# Mutating a helical minibinder against Phi92_gp140

A tyrosine on a loop of the target, Phi92_gp140, offers the only aromatic ring in this binding site. The rest of the site is mostly small, polar or aliphatic loop residues, with a lysine on an adjoining strand. The binder is a 77-residue helical miniprotein. Nothing here is measured: all structures and effects on binding are computed predictions.

Target sequence: MATVVKKKRLHELDSYDGDKSSAVALISVDEKEYKLPLSEIGGGADANPIQNLSGADGIVEIDPNIADDFIIRLGDPTTALSITPITDPVPGTRYELLLTLRQGTGANKITWPASVKWPNGAEPPLSYTLDAEDVLSLSSTDGGTTWKGAICGTGY

Starting binder: SIYRDYKEQLERGKQLPPEQKQEYLLNIFDMFRQYVPEEFMDEFDELEREAEEADPSTVEEMMERMKEFIQKVEQSQ

Co-folded model of the target and the binder:
């Protein structure tokens, strides 16, 4: 060995206050050491980013694998919503999405995918008013196969 | 008022690309139907049929006619 490494006690270490996105932790499992990216330790301590979307050619896709909060500007007369399948869904997990639908001109319709179910089978109307926003939640308990929709608030 | 809102929606619809105007106009017919009094329903239905059959070059004229219809309904209330 060409280099002698001096051990430091925990209190001798400097605090790190920089970018943690590439940091790793040292863990021990069954007396063997591994490195674990900090991104895999604990749940998301950061707030989930909001995805701002505008449809293209009458279609907007939301991807639960990368975000769970979306603001969708409805500019086309009718926009079809598509929900990307969840990759390797975790059993026993509830997946929730929050959607804000913003009227671009006031008479913009949305077509919900068949996987979205509404209370009593009654699809809610949007607030068809200039620049209005409607907030809806979608909840899945079967890994994204079906989504139960609910109105959170309308006509903002 | 709802009448002012729908008239403004028609005006904003004129800003859309030509290929989108007709579907937008027909959305407004669908949504406004609930506010049309029985005495105006025959006129409404005829105007809607004309809008469905309009060619792209006359859609803005149909939007203006729909705005005039909404004004007529508003004034009768």
């Amino acid at each position: 060995m060409a280099t002698v490494v001096k051990k430091k006690r925990l209190h001798e270490l400097d605090s790190y206050d920089g970018d943690k996105s590439s940091a790793v932790a040292l863990i021990s499992v069954d007396e063997k050491e591994y490195k674990l990216p900090l991104s895999e330790i604990g749940g998301g301590a950061d707030a989930n980013p909001i995805q701002n979307l505008s449809g293209a050619d009458g279609i907007v896709e939301i991807d639960p694998n990368i975000a769970d909060d979306f603001i969708i500007r409805l500019g086309d007369p009718t926009t079809a919503l598509s929900i990307t399948p969840i990759t390797d869904p975790v059993p026993g997990t509830r997946y929730e999405l929050l959607l804000t639908l913003r009227q671009g001109t006031g008479a913009n319709k949305i077509t919900w995918p068949a996987s979205v179910k509404w209370p009593n089978g009654a699809e809610p109307p949007l607030s068809y008013t200039l620049d209005a926003e409607d907030v809806l939640s979608l909840s899945s308990t079967d890994g994204g196969t079906t989504w139960k929709g609910a109105i959170c608030g309308t006509g903002y | 008022s709802i009448y002012r809102d729908y008239k403004e929606q028609l005006e904003r619809g004129k800003q859309l690309p030509p290929e989108q105007k007709q579907e937008y106009l027909l959305n407004i017919f669908d949504m406004f139907r609930q506010y049309v009094p029985e005495e105006f329903m025959d006129e409404f239905d005829e105007l809607e049929r004309e809008a469905e059959e309009a060619d792209p070059s006359t859609v803005e004229e149909m939007m203006e006619r729909m705005k005039e219809f909404i004004q007529k309904v508003e004034q009768s209330q």

Two binder helices meet the target. Helix 1 lies along the target loops carrying Gly106 and Tyr128. Helix 2 runs from the target's Asp76 and Pro77, past Ala107, to Lys109 and Tyr128. Each mutant is made from the best design so far and compared with it.

## R4E, Q9N and L16M

What R4E, Q9N and L16M together do to predicted binding is strengthen it greatly. Position 4, on helix 1, has no lasting contact with the target as either arginine or glutamate. On the same helix, Asn9 keeps glutamine's hydrogen bonds to the backbone of target Gly106 and Tyr128, with a side chain one carbon shorter. In the binder's loop, Met16 rests on target Thr105, whereas leucine only grazes target Gly75.

Binder Ile2, Asp5 and Tyr6 now all meet target Tyr128, while binder Arg12, Tyr24 and Met31 give up some contact. The shorter asparagine may draw helix 1 closer, but this mutant cannot separate the three mutations. All are carried forward.

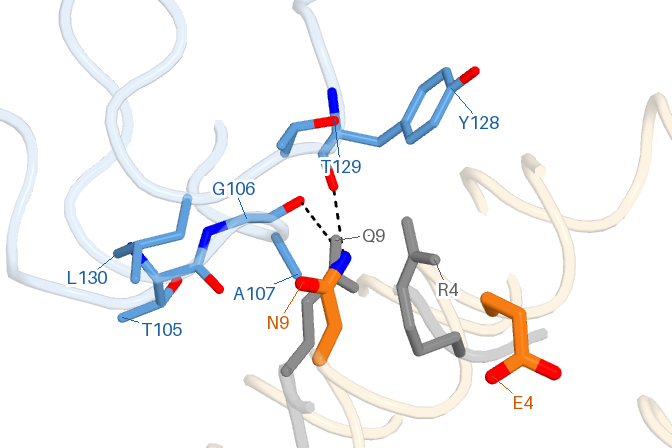
Q9N and R4E, with old side chains in gray, new ones in orange, and target residues including Gly106 and Tyr128 in blue. The close-ups each come from a single predicted structure, whose polar contacts are dashed; some don't hold up in repeat predictions, and the text doesn't count them.

## N27I

Our model estimates that N27I sharply diminishes binding. Asn27, on helix 2, hydrogen-bonds to the backbone of target Pro77 and Ala107, bridging two loops. Isoleucine has no polar group to offer and probably leaves that backbone without a partner. The mutant cannot be placed reliably on the target, and the binder keeps Asn27.

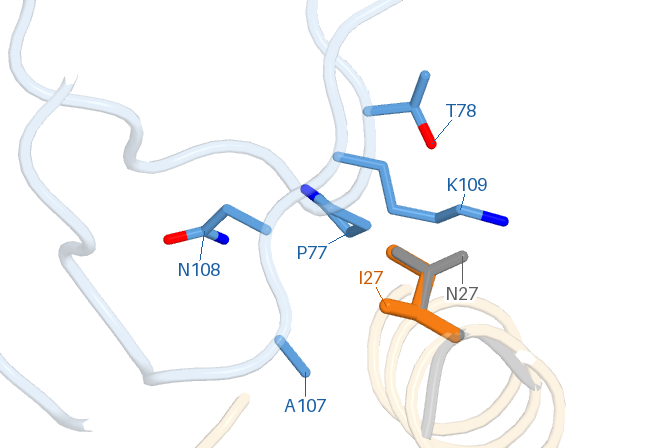
N27I laid onto the earlier design's pose, beside target Pro77, Ala107 and Lys109.

## D5S, N9E and Y35E

If D5S, N9E and Y35E are made, the binder is predicted to bind far worse. All three binder positions border target Tyr128: on helix 1, Asp5 leans on it and Asn9 bonds to its backbone, while Tyr35 brushes it from helix 2. No dependable pose emerges for the mutant. Glutamate at position 9 would lose the amide's ability to donate hydrogen bonds, which is one plausible cause, though either of the other mutations could contribute. None is kept.

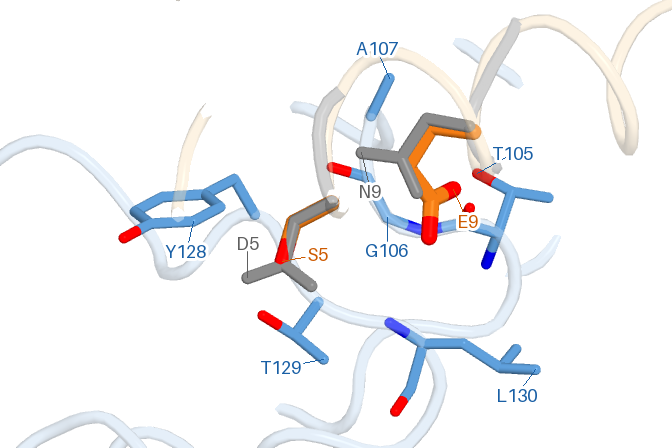
N9E and D5S overlaid on the earlier design's pose, near target Gly106, Tyr128 and Thr129.

## N27Q

There is reason to expect that N27Q makes binding much weaker. Glutamine preserves the amide that binder Asn27 presents to the backbone of target Pro77 and Ala107, yet the model again finds no convincing arrangement. Taken with N27I, this suggests that the position needs both the chemistry and the short reach of asparagine, since backbone partners have little freedom to adjust. Asn27 stays.

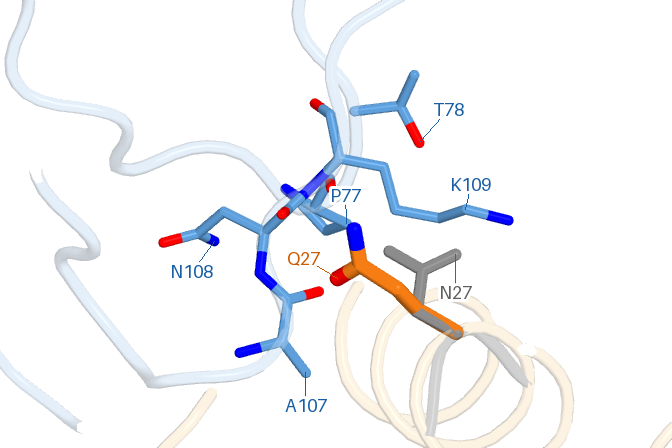
N27Q superimposed on the earlier design's pose, with target Pro77, Ala107 and Lys109.

## E23D

With E23D, the binder's predicted hold on the target is essentially unchanged. Glu23, on helix 2, lies against target Pro77 and hydrogen-bonds to Thr78. The shorter aspartate keeps the proline contact and loses the bond, while binder Asp5 picks up a contact with target Thr129. The bond to Thr78 appears dispensable here, but with nothing gained overall, the binder retains Glu23.

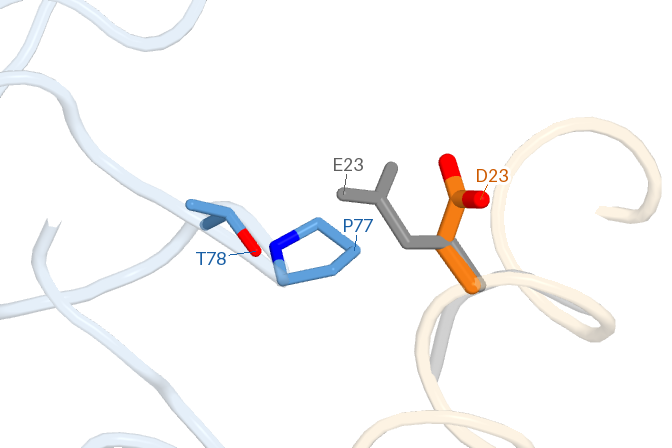
E23D next to target Pro77 and Thr78.

## Y6R, E23L and Y35V

What Y6R, E23L and Y35V do to modelled binding is weaken it severely. Beforehand, binder Tyr6 sits against target Tyr128, binder Tyr35 skims the same residue, and binder Glu23 meets target Pro77 and Thr78. The mutant's placement is too uncertain to read new contacts from. Removing two rings near Tyr128 while adding a charge there could be costly, as could the leucine beside polar Thr78. The whole set is dropped.

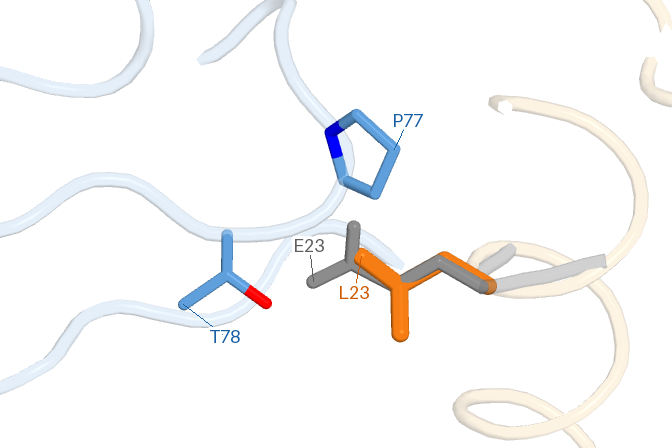
E23L laid onto the earlier design's pose, by target Pro77 and Thr78.

## Y6F

Our model estimates that Y6F boosts binding. This helix 1 residue loses only its hydroxyl, and its ring stays against target Tyr128. Binder Tyr35 now also settles onto that tyrosine. The hydroxyl may have been awkward to accommodate, since a polar group is costly when shielded from water without a partner. Phe6 joins the best design so far.

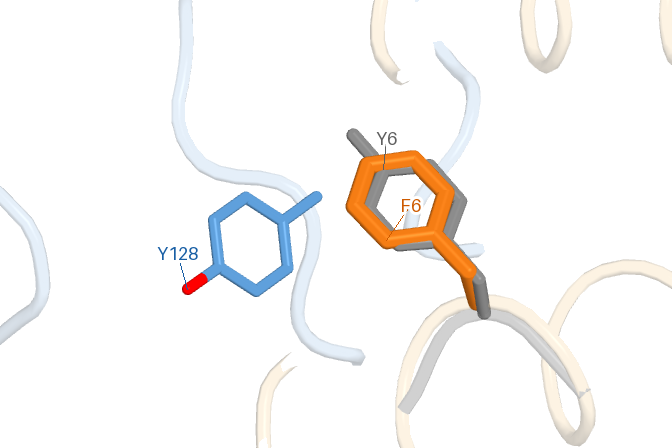
Y6F beside target Tyr128.

## F6N

If F6N is made, the binder is expected to bind about equally well. Asn6 hardly reaches target Tyr128, and binder Met31 loses touch with it, while binder Tyr24 gains a hydrogen bond to the backbone of target Ala107. That bond might offset the lost packing, or a ring at position 6 may simply be unnecessary. Phe6 is retained.

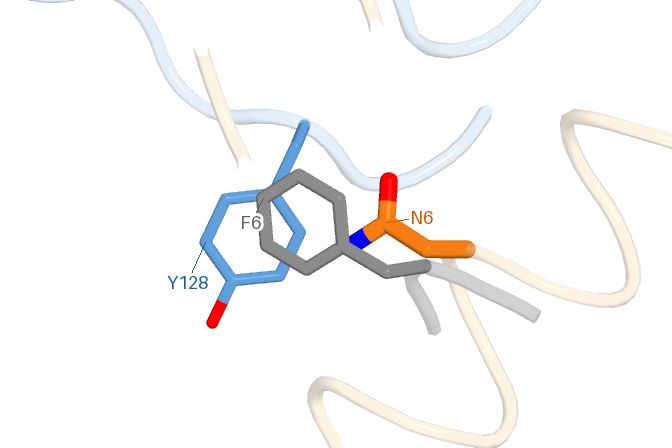
F6N beside target Tyr128.

## M16L

There is reason to expect that M16L, which restores the starting residue in the binder's loop, makes binding stronger. At this stage methionine and leucine alike only graze target Thr105, so their own contacts do not explain the gain. Elsewhere, binder Tyr24 adds a hydrogen bond to the backbone of target Ala107, and binder Arg12 stops leaning on Thr105.

Leu16 is carried forward. The result hints that the first mutant owes its predicted gain to its other mutations, and shows why a group of changes is worth taking apart.

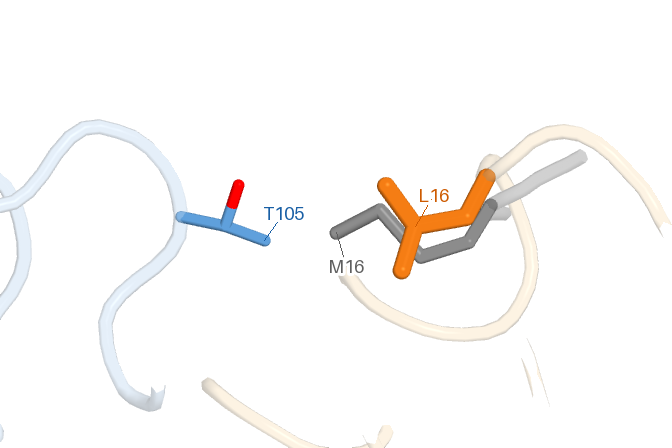
M16L near target Thr105.

## D5E

With D5E, the computed hold on the target stays about the same. Either acid at this helix 1 position touches target Tyr128 and Thr129 and hydrogen-bonds to the threonine. Unlike binder position 27, this spot seems to have room for an extra carbon. Asp5 remains.

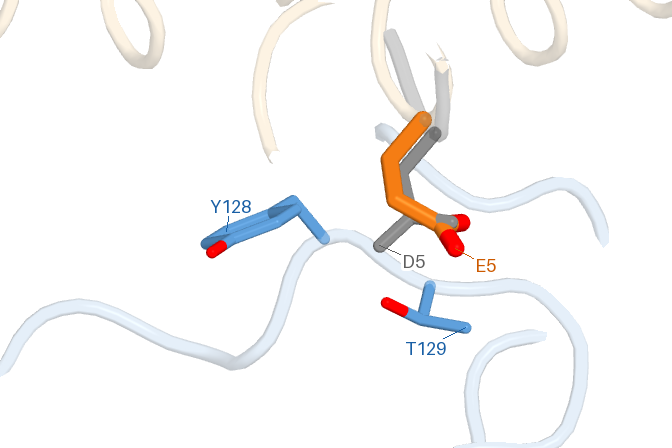
D5E with target Tyr128 and Thr129.

## D30Q

What D30Q does to predicted binding is weaken it greatly. Asp30, on helix 2, lies against target Lys109 and forms a salt bridge with it. Glutamine still hydrogen-bonds to the lysine, but the charge pairing and the packing disappear, and a renewed contact between binder Arg12 and target Thr105 does not compensate. The likely lesson is that this lysine needs a negative partner, although the added length may also matter. The binder keeps Asp30.

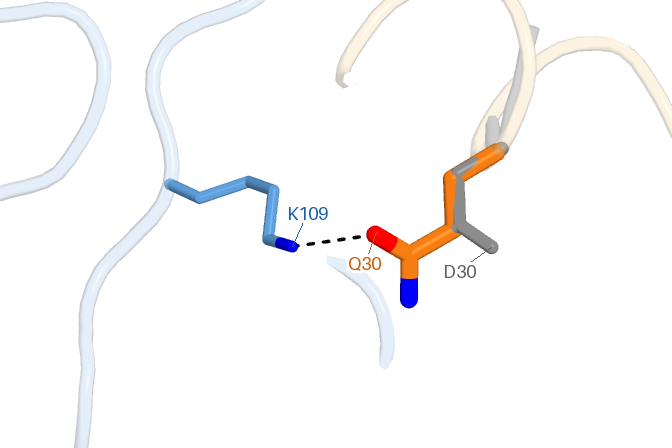
D30Q facing target Lys109.

## N9S, Q20H and E23S

Our model estimates that N9S, Q20H and E23S together diminish binding. On helix 1, Ser9 preserves asparagine's contact with target Gly106 and its bond to the Tyr128 backbone. On helix 2, His20 stays against target Pro77 but lacks glutamine's hydrogen bond to Asp76. Binder Ser23 loses the bond to target Thr78 and most of the contact with Pro77.

The visible losses cluster around that proline, so a thinner interface there may be responsible, though no single mutation can be blamed. All three are set aside.

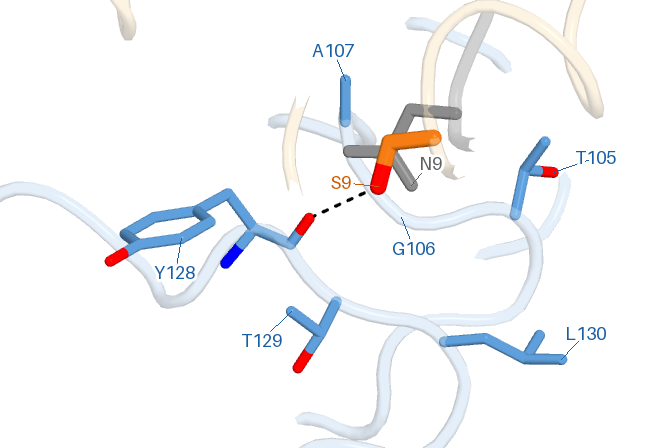
N9S among target residues including Gly106, Tyr128 and Leu130.

## F6L

If F6L is made, the binder is predicted to bind about as well as before. Leucine takes over the contact with target Tyr128. Binder Tyr35 slips off that tyrosine and binder Tyr24 loses its bond to target Ala107, while binder Arg12 gains packing against target Thr105. Together with F6N, this suggests that the benefit of Y6F comes more from shedding the hydroxyl than from any need for phenylalanine. Phe6 stays.

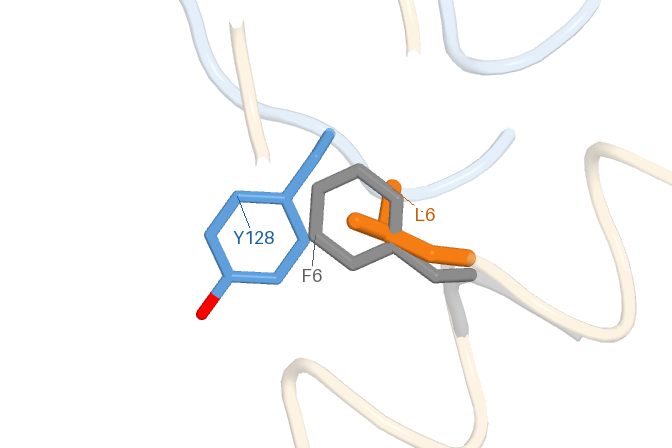
F6L beside target Tyr128.

## Q20E

There is reason to expect that Q20E makes binding neither stronger nor weaker. Binder Glu20 still rests on target Pro77, but the hydrogen bond to target Asp76 gives way to a close approach of like charges. That looks unfavorable, and the contacts do not explain why it is tolerated; water may screen the charges at this end of the site. Gln20 is kept.

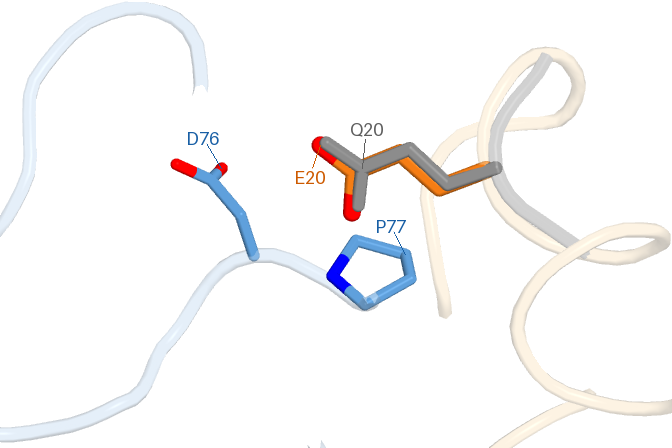
Q20E near target Asp76 and Pro77.

## M31Y

With M31Y, the binder's modelled hold on the target tightens. Met31, on helix 2, touches target Ala107 and Tyr128. Tyrosine keeps those contacts, extends to target Lys109 and Leu126, and hydrogen-bonds to the backbone of Asn108. Its broad ring and polar tip appear to suit a surface where nonpolar side chains border accessible backbone.

Binder Tyr35 also gains a hydrogen bond to target Tyr128. Helix 1 gives some ground, as Ile2 and Asp5 leave that tyrosine and Asp5 loses its bond to target Thr129. Tyr31 is carried forward.

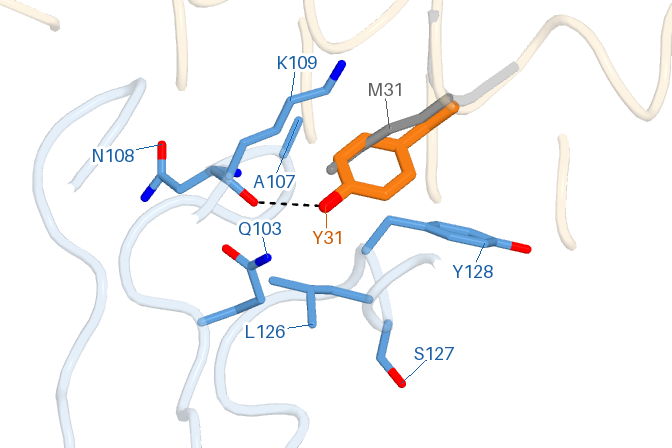
M31Y with target residues including Ala107, Asn108, Lys109, Leu126 and Tyr128.

## Q22H, E23D and I28L

What Q22H, E23D and I28L, all on helix 2, do to predicted binding is weaken it. Binder position 22 makes no persistent target contact in either form. Binder Asp23 keeps target Pro77 and loses the bond to Thr78, and binder Leu28 meets target Ala107 as isoleucine does.

E23D alone is roughly neutral in an earlier design, so the cost may come from the other mutations or from the combination. The contacts do not settle it, and none of the three is kept.

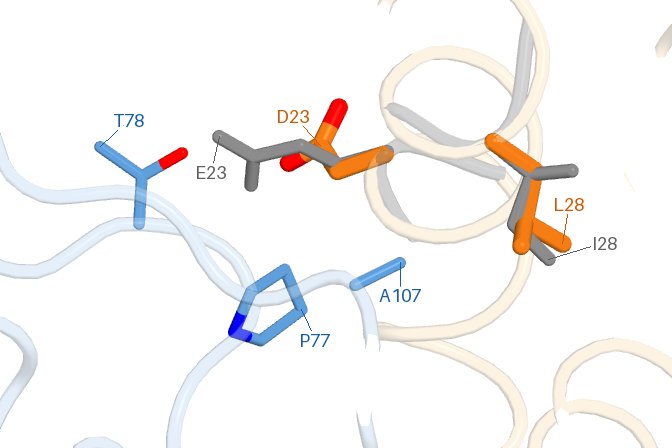
E23D and I28L with target Pro77, Thr78 and Ala107.

## The final design

The best design overall is the M31Y mutant, which differs from the start by R4E, Y6F, Q9N and M31Y. It is predicted to bind far better than the starting binder, and its interface is modelled with confidence.

Final binder: SIYEDFKENLERGKQLPPEQKQEYLLNIFDYFRQYVPEEFMDEFDELEREAEEADPSTVEEMMERMKEFIQKVEQSQ

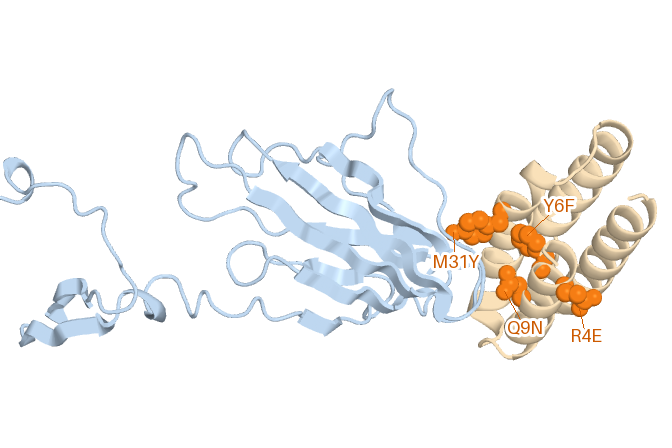
The whole final complex, with the target in pale blue, the binder in pale orange, and side chains that differ from the start as orange spheres.

## What this target wants

The predictions favor a binder whose helix 2 carries a short amide at position 27 for the backbone of target Pro77 and Ala107, an aspartate at 30 for target Lys109, and a tyrosine at 31 that reaches from target Ala107 to Leu126 and Tyr128. Binder Tyr24 and Ile28 also cover Ala107, and binder Tyr35 meets Tyr128, though none of these is tested alone.

On helix 1, the favored design bonds Asn9 to the backbone of target Tyr128 and Arg12 to that of target Thr105. At binder position 6, phenylalanine is preferred to tyrosine, with leucine and asparagine doing about as well as phenylalanine. Leucine is preferred to methionine at loop position 16. Changed singly, positions 5 and 23 accept either acid, and position 20 accepts glutamate.

The predictions argue most clearly against lengthening binder Asn27, making it hydrophobic, or exchanging Asp30 for a neutral amide. They also disfavor the combinations that strip several side chains from around target Tyr128 or Pro77 at once.